Improving a Nanobody Against a Bacterial Nuclease Subunit, One Mutant at a Time

The target is the exodeoxyribonuclease 7 small subunit from unclassified Gemmatimonadota.

Target sequence: MAEFSKQLERLEAIVRTLEAEDLDLDEALKLFEEGVERLRVAREQLAQAELKVKKVLEIETPTSSSPPPPPAPPGDR

Starting nanobody, the first template: EVQLVESGGGLVQAGGSLRLSCVASGIIDDSHLIAWYRQPPGNERDWVATILETSTPYADSVKGRFTVSRDNAKNTLYLQMNSLEPEDTATYYCWDLNDSIWGQGTLVTVSS

The predicted pose of the binder on its target:
Amino acid sequence: MAEFSKQLERLEAIVRTLEAEDLDLDEALKLFEEGVERLRVAREQLAQAELKVKKVLEIETPTSSSPPPPPAPPGDR
Amino acid sequence: EVQLVESGGGLVQAGGSLRLSCVASGIIDDSHLIAWYRQPPGNERDWVATILETSTPYADSVKGRFTVSRDNAKNTLYLQMNSLEPEDTATYYCWDLNDSIWGQGTLVTVSS
Repeated sequence: MAEFSKQLERLEAIVRTLEAEDLDLDEALKLFEEGVERLRVAREQLAQAELKVKKVLEIETPTSSSPPPPPAPPGDR
Repeated sequence: EVQLVESGGGLVQAGGSLRLSCVASGIIDDSHLIAWYRQPPGNERDWVATILETSTPYADSVKGRFTVSRDNAKNTLYLQMNSLEPEDTATYYCWDLNDSIWGQGTLVTVSS
């Protein structure tokens, strides 16, 4: 998550710079290419973080062949 | 990995000038993408300028008043701020896009 947040901060800087009027065309193209790559990295980091959370949950609550006990029905009424 | 340390902030009257320094712990070459940011009290950080190889784009609010320069012998970037306005009051940061963390910044206070 910290690496994802760093990519977002980098992307924000790139976007603000690309919006400026005084940007040289060759530098704009290089910066755009870097932004596309950082977007790709940010998406991959998010996917990896989601996978890690899922993996941690499987370790802490491993799948069991024993069924959970059924929920108690409302017993009064 | 390059660490950046901001300095040179202080109290200045409106219409005045101030020069901030950004000292790098390593060599800044043409591949580094370094930007100046500022954070007004109680607000989010806001982009000021980006230092590129051949151009230096500025935010509209500072264009014509602020100028970035570099001293490669000292590994230092400067932000020259002229015609300062109370709206320029903020903590100023220099930040390397590649692998830097945000520093403590340097406070600039512009009194009316």

Every structure here is computed, and every change in binding is a prediction, not a measurement.

1. With p.Leu52Ile/p.Thr54Ser installed, the binder is predicted to prove far inferior to the template. Residue numbers simply count along each chain. Both positions lie in the binder's second binding loop, CDR2. In the template, Leu52 packs against the target's helical Glu27, while Thr54 packs there too and hydrogen-bonds to it through both backbone and side chain. The mutant has no reliable modelled pose, so its new contacts are unknown. Serine keeps the hydroxyl but is smaller, so lost packing is one possible reason. The template is unchanged.

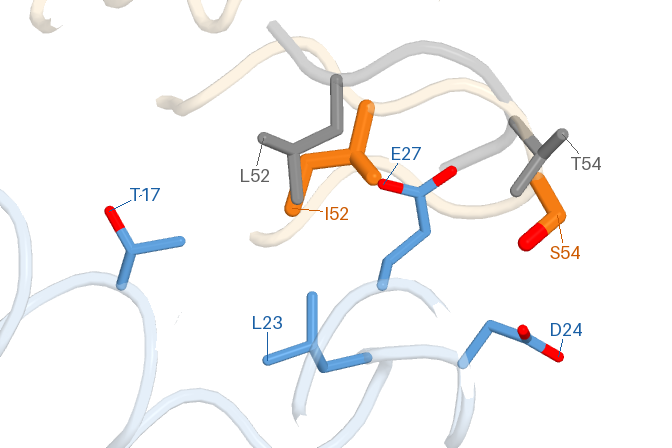
Close-up of p.Leu52Ile/p.Thr54Ser, with the old side chains in gray, the new ones in orange and target residues Thr17, Leu23, Asp24 and Glu27 in blue. The close-ups each come from a single predicted structure, whose polar contacts are dashed; the text follows the consensus of the predictions, so the two can differ.

2. Note on p.Pro57Gly/p.Leu97Ile: predicted binding goes down, and by a large margin. Pro57, in CDR2, packs on the target's Thr17, Ala20 and Leu23. Leu97, in the third loop, CDR3, packs on target Ala13 and makes a backbone hydrogen bond to target Arg10. The mutant's own contacts cannot be read with confidence. Glycine has no side chain to cover that target patch, which may be part of the cost. The template stands.

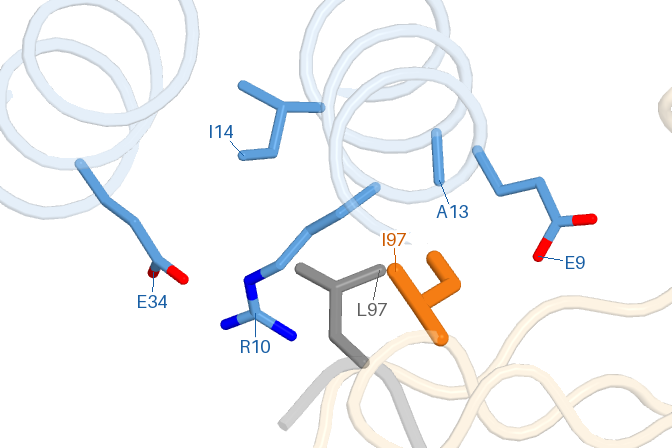
Close-up of p.Leu97Ile beside target residues Glu9, Arg10, Ala13, Ile14 and Glu34.

3. p.Thr54Leu/p.Ser55Arg: predicted binding deteriorates versus the template. These CDR2 neighbors both serve target Glu27 in the template, each with a backbone and a side-chain hydrogen bond. The model gives no trustworthy placement for the replacements. Arginine's positive charge might seem welcome beside a glutamate, so charge does not explain the loss; the bulk of arginine in place of small serine is a likelier inference. Neither swap is kept.

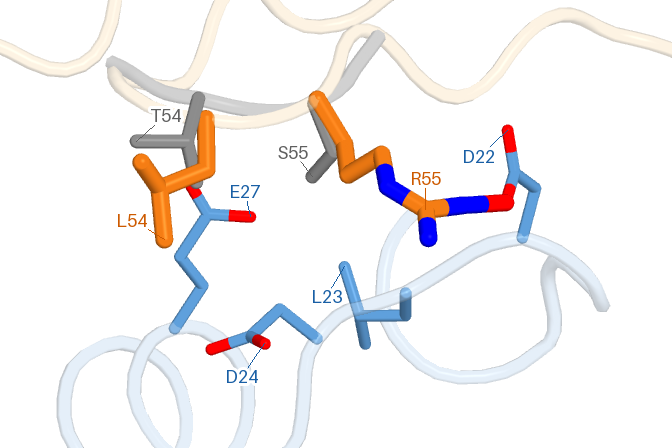
Close-up of p.Thr54Leu/p.Ser55Arg beside target residues Asp22, Leu23, Asp24 and Glu27.

4. The next mutant carries p.Glu53Leu/p.Thr54Leu, and the predicted verdict is strongly destabilizing for binding relative to the template. In the template, the binder's Glu53 makes a backbone hydrogen bond to target Glu27 even though its side chain carries the same charge. Thr54 is the hydrogen-bonding neighbor met above. Leucine at 53 removes the like charge, yet the pair still fails. Perhaps two bulky, greasy side chains suit this charged spot poorly, but the uncertain pose cannot confirm it. The template holds.

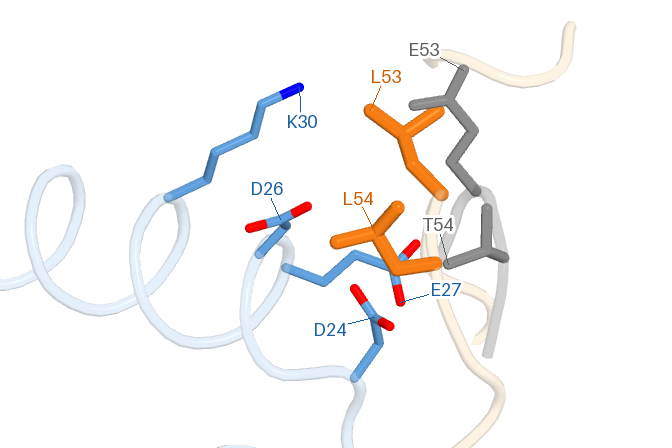
Close-up of p.Glu53Leu/p.Thr54Leu, laid onto the earlier design's pose, beside target residues Asp24, Asp26, Glu27 and Lys30.

5. The model says p.Leu52Arg/p.Leu97Trp greatly weakens the interface with the target compared with the template. Leu52 packs on target Glu27 from CDR2; Leu97 packs on target Ala13 from CDR3, with a backbone hydrogen bond to target Arg10. No dependable pose shows where arginine or tryptophan goes. Arginine could in principle pair with Glu27, so the more plausible inference is that tryptophan is too large for the space leucine fills. Both leucines stay in the template.

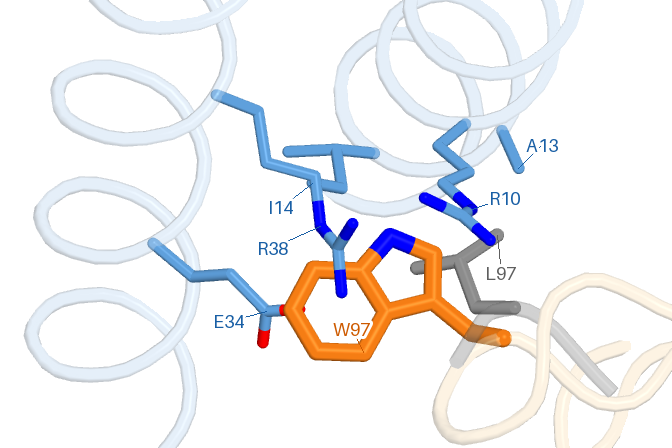
Close-up of p.Leu97Trp, laid onto the earlier design's pose, beside target residues Arg10, Ala13, Ile14, Glu34 and Arg38.

6. The outcome of p.Thr54Pro/p.Ser55Asp is a large predicted loss of binding to the target, measured against the template. Again the swaps fall on the two CDR2 residues that hydrogen-bond to target Glu27. The mutant's contacts are not modelled reliably. Aspartate brings a negative charge towards a negative glutamate, so repulsion is a reasonable inference, though proline may contribute as well. The template does not change.

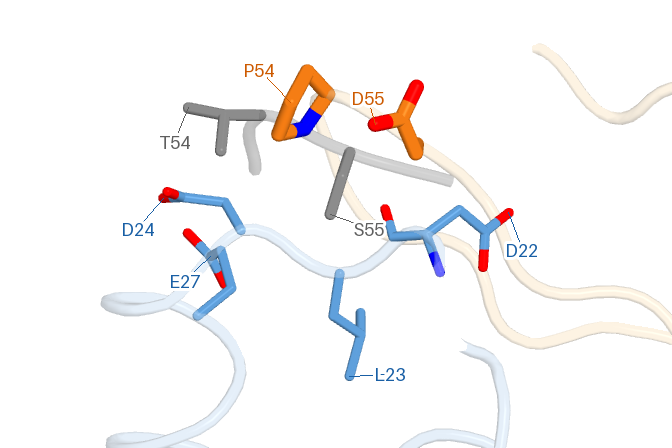
Close-up of p.Thr54Pro/p.Ser55Asp beside target residues Asp22, Leu23, Asp24 and Glu27.

7. With p.Ser55Asp/p.Asp99Met installed, the binder is predicted to prove inferior to the template. Ser55 is the CDR2 residue bonded to target Glu27; Asp99, in CDR3, makes only marginal contact with target Arg10. The pose is too uncertain to list new contacts. Like charge between Asp55 and Glu27 is again the simplest inference, but the methionine swap is not separated from it. The template remains in place.

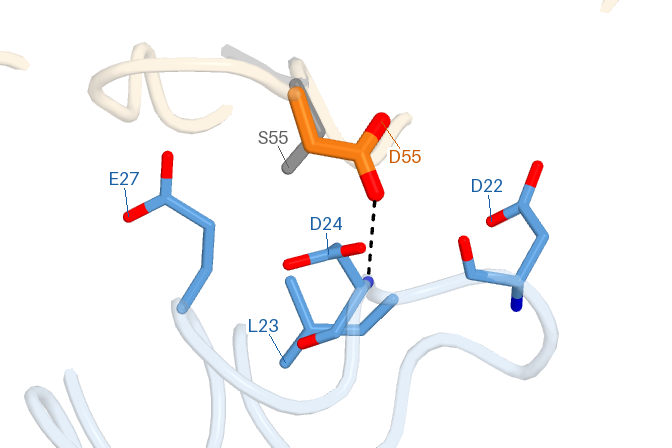
Close-up of p.Ser55Asp beside target residues Asp22, Leu23, Asp24 and Glu27.

8. Note on p.Thr54Val/p.Ile101Leu: predicted binding stays about level with the template. Val54 gives up threonine's side-chain hydrogen bond to target Glu27 but keeps the backbone one, still packs on Glu27, and adds packing on Asp24 in the neighboring target loop. Ile101, in CDR3, has no steady contact with the target, and Leu101 only grazes target Lys6. The added packing may offset the lost hydrogen bond. With no gain to bank, neither swap is carried forward.

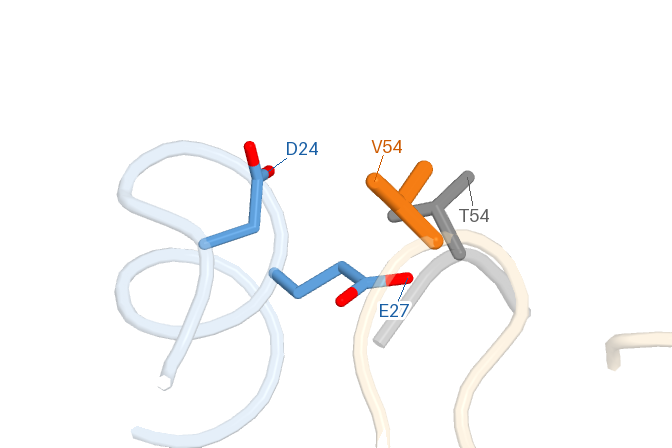
Close-up of p.Thr54Val beside target residues Asp24 and Glu27.

9. p.Pro57Leu/p.Trp95Phe: predicted binding deteriorates versus the template. Pro57 covers target residues Thr17, Ala20 and Leu23 from CDR2, while Trp95 packs from CDR3 on target Glu9 and Arg10. The model does not settle on a clear pose for the mutant. Phenylalanine is aromatic but smaller than tryptophan, so it may cover less of the target helix. The effect of Leu57 cannot be told apart from it. The template is retained.

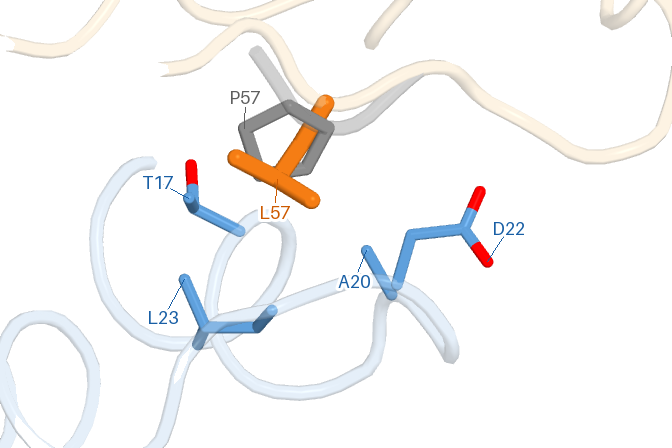
Close-up of p.Pro57Leu beside target residues Thr17, Ala20, Asp22 and Leu23.

10. The mutant p.Thr54Asn/p.Pro57Ile receives a predicted verdict of destabilizing for binding relative to the template. Both swaps are in CDR2: Thr54 at target Glu27, and Pro57 over target Thr17, Ala20 and Leu23. New contacts cannot be assigned with confidence. Isoleucine is greasy, as proline is, so greasiness alone seems not to be enough; proline's rigid ring may matter. The template goes on unaltered.

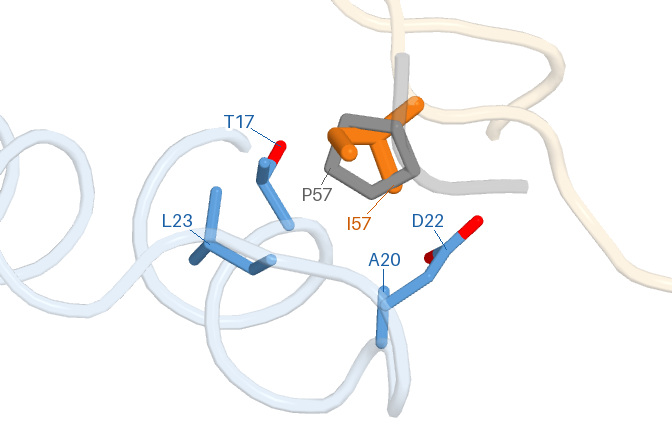
Close-up of p.Pro57Ile beside target residues Thr17, Ala20, Asp22 and Leu23.

11. The model says p.Thr54Lys/p.Asn98Glu strengthens the interface with the target compared with the template. Lys54 loses threonine's side-chain hydrogen bond to target Glu27, but keeps the backbone bond and the packing there, adds packing on target Asp24 and forms a salt bridge with target Asp26. In CDR3, Asn98 hydrogen-bonds to target Arg38; Glu98 replaces that with a salt bridge and keeps the backbone bond to target Arg10. Opposite charges now meet at both positions, a likely reason for the gain, though the two swaps are not separated. Both enter the new template.

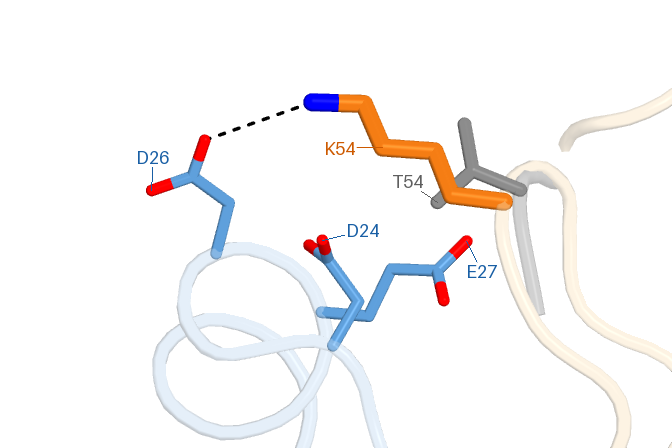
Close-up of p.Thr54Lys beside target residues Asp24, Asp26 and Glu27.

12. The outcome of p.Lys54Thr/p.Glu98Phe is a large predicted loss of binding to the target, judged against the new template. The first swap restores the starting threonine, which has no positive charge for target Asp26. The second removes the negative charge that Glu98 offers target Arg38. No firm pose is available, but losing both charge pairings is a fair inference. Lys54 and Glu98 stay.

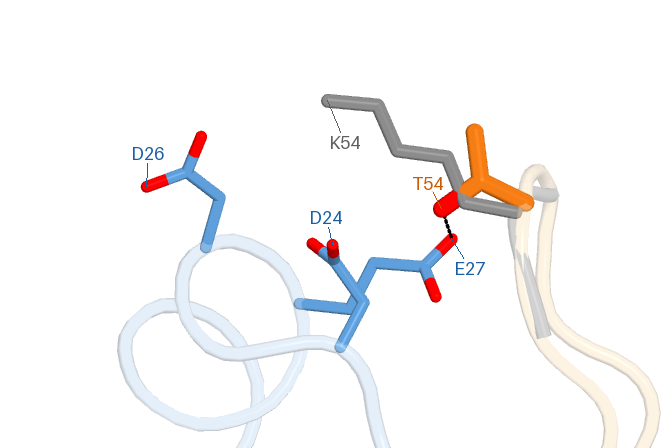
Close-up of p.Lys54Thr beside target residues Asp24, Asp26 and Glu27.

13. With p.Ile28Thr/p.Ser100Ala installed, the binder is predicted to prove far superior to the template. Residue 28, in the first loop, CDR1, has no steady target contact before or after. In CDR3, Ser100 packs on target Lys6 and hydrogen-bonds to target Arg10; Ala100 drops that bond but packs on both. Elsewhere, the binder's framework Arg45 gains a salt bridge with target Glu9, and Trp95 gains packing on target Ala13. The new charge pairing may help, but these contacts do not fully explain so large a gain, nor which swap matters more. Thr28 and Ala100 join Lys54 and Glu98 in the template.

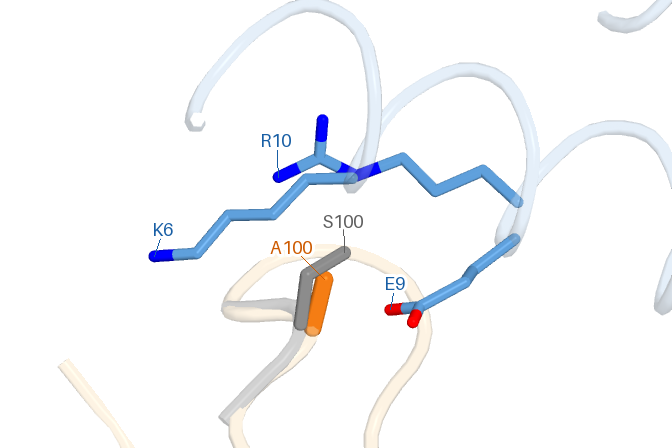
Close-up of p.Ser100Ala beside target residues Lys6, Glu9 and Arg10.

14. Note on p.Trp95Phe/p.Leu97Trp: predicted binding goes far down from the template. Phe95 still packs on target Glu9 and Ala13 but loses Arg10. Trp97 keeps its backbone bond to Arg10 and its packing on Arg10 and Ile14, and adds target Ala13 and Leu31; the binder's Leu52 also reaches Leu31. Against this, Arg45 loses its salt bridge with target Glu9, and Ser55 its packing on target Leu23. Bulky Trp97 may gain its contacts at the expense of others. The template is kept.

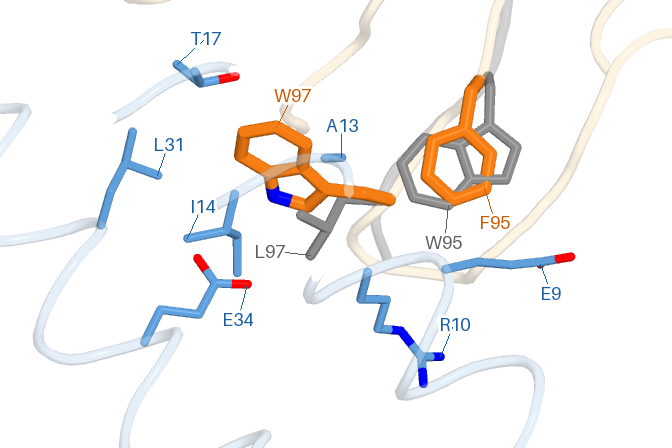
Close-up of p.Trp95Phe/p.Leu97Trp beside target residues Glu9, Arg10, Ala13, Ile14, Thr17, Leu31 and Glu34.

15. p.Lys54Thr/p.Leu97Arg: predicted binding deteriorates severely versus the template. Thr54 regains a side-chain hydrogen bond to target Glu27 but loses lysine's salt bridges with target Asp24 and Asp26, and its packing. Arg97 keeps the backbone bond to target Arg10 and gains a salt bridge with target Glu34, but no longer packs on Arg10 and Ile14. Salt bridges from the binder's Arg45 and Lys63 to target Glu9 and Glu21 vanish too, as does Ser55's packing on Leu23. One new charge pair probably cannot repay these losses. Lys54 and Leu97 remain.

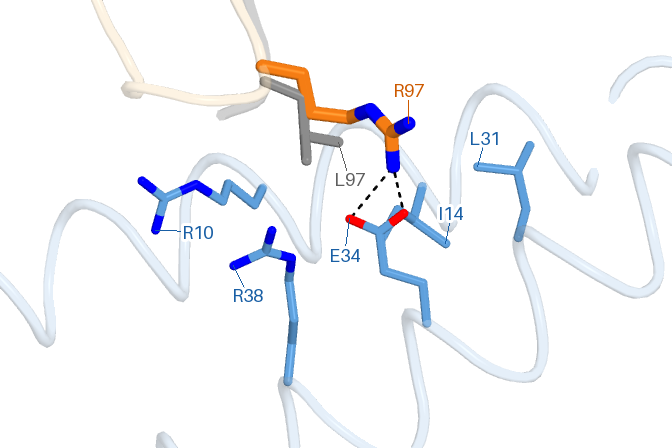
Close-up of p.Leu97Arg beside target residues Arg10, Ile14, Leu31, Glu34 and Arg38.

16. For the mutant p.Leu52Pro/p.Pro57Ser, the predicted verdict is strongly destabilizing for binding relative to the template. In CDR2, Leu52 packs on target Glu27 and Pro57 on target Ala20 and Leu23. The replacements have no well-defined modelled position. Serine is smaller and more polar than proline, so it probably covers the greasy target pair less well; the share owed to Pro52 is unknown. The template survives intact.

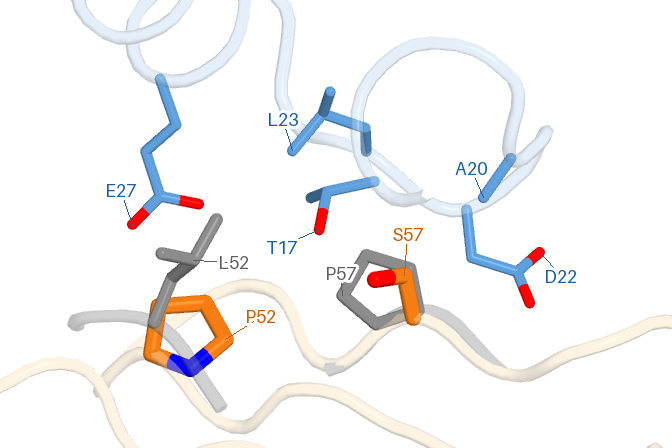
Close-up of p.Leu52Pro/p.Pro57Ser, laid onto the earlier design's pose, beside target residues Thr17, Ala20, Asp22, Leu23 and Glu27.

17. The model says p.Lys54Thr/p.Asp99Glu weakens the interface with the target compared with the template. Thr54 keeps its packing on target Asp24 and Glu27 and gains a side-chain hydrogen bond to Glu27, but the salt bridges with target Asp24 and Asp26 disappear. Glu99 keeps the negative charge of Asp99, and each only brushes target Lys6 and Arg10. The binder's Arg45 also loses its salt bridge with target Glu9. Fewer opposite-charge pairs is the natural inference. The template is not replaced.

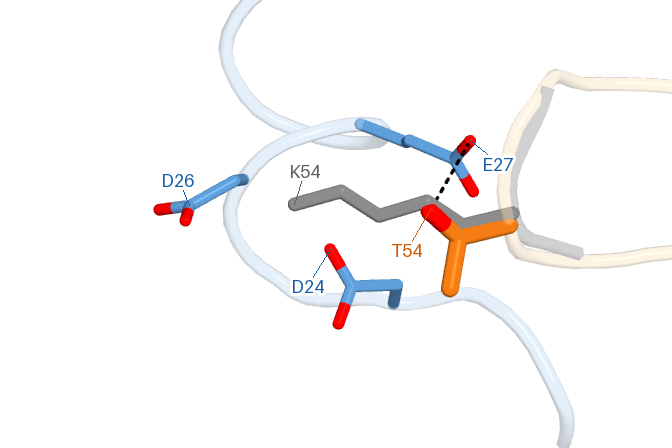
Close-up of p.Lys54Thr beside target residues Asp24, Asp26 and Glu27.

The overall best is the mutant from trial 13, predicted to bind far better than the starting nanobody. It carries p.Ile28Thr/p.Thr54Lys/p.Asn98Glu/p.Ser100Ala.

Best design: EVQLVESGGGLVQAGGSLRLSCVASGITDDSHLIAWYRQPPGNERDWVATILEKSTPYADSVKGRFTVSRDNAKNTLYLQMNSLEPEDTATYYCWDLEDAIWGQGTLVTVSS

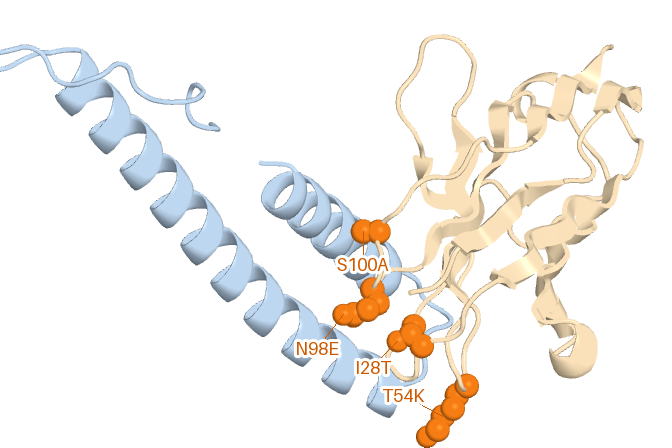
The whole final complex, with the target in pale blue, the binder in pale orange and the four side chains that differ from the start as orange spheres.

What does this target want from a binder? The predictions favor matching its charges. At position 54, a long positive side chain suits the acidic stretch of Asp24 and Asp26; valine merely equals the original threonine, and the other swaps tried there all sit in weaker mutants. At 98, a negative side chain suits target Arg38. These two swaps arrive together, so their shares stay uncertain.

The predictions also favor keeping a small, neutral, polar serine at 55, beside target Glu27; mutants with aspartate or arginine there do worse. They favor proline at 57, over Ala20 and Leu23, where glycine, serine, leucine and isoleucine all appear in losing pairs. Leucine is best kept at 52 and 97, and tryptophan at 95, against the target's first helix. Alanine at 100 and threonine at 28 come with the largest gain, for reasons the contacts leave partly open.

What to avoid is negative charge near Glu27, oversized side chains at 97, and any swap that wins one new contact while costing others, such as Arg45's salt bridge with Glu9. Since every mutant changes two positions, each of these lessons is a lead to test singly.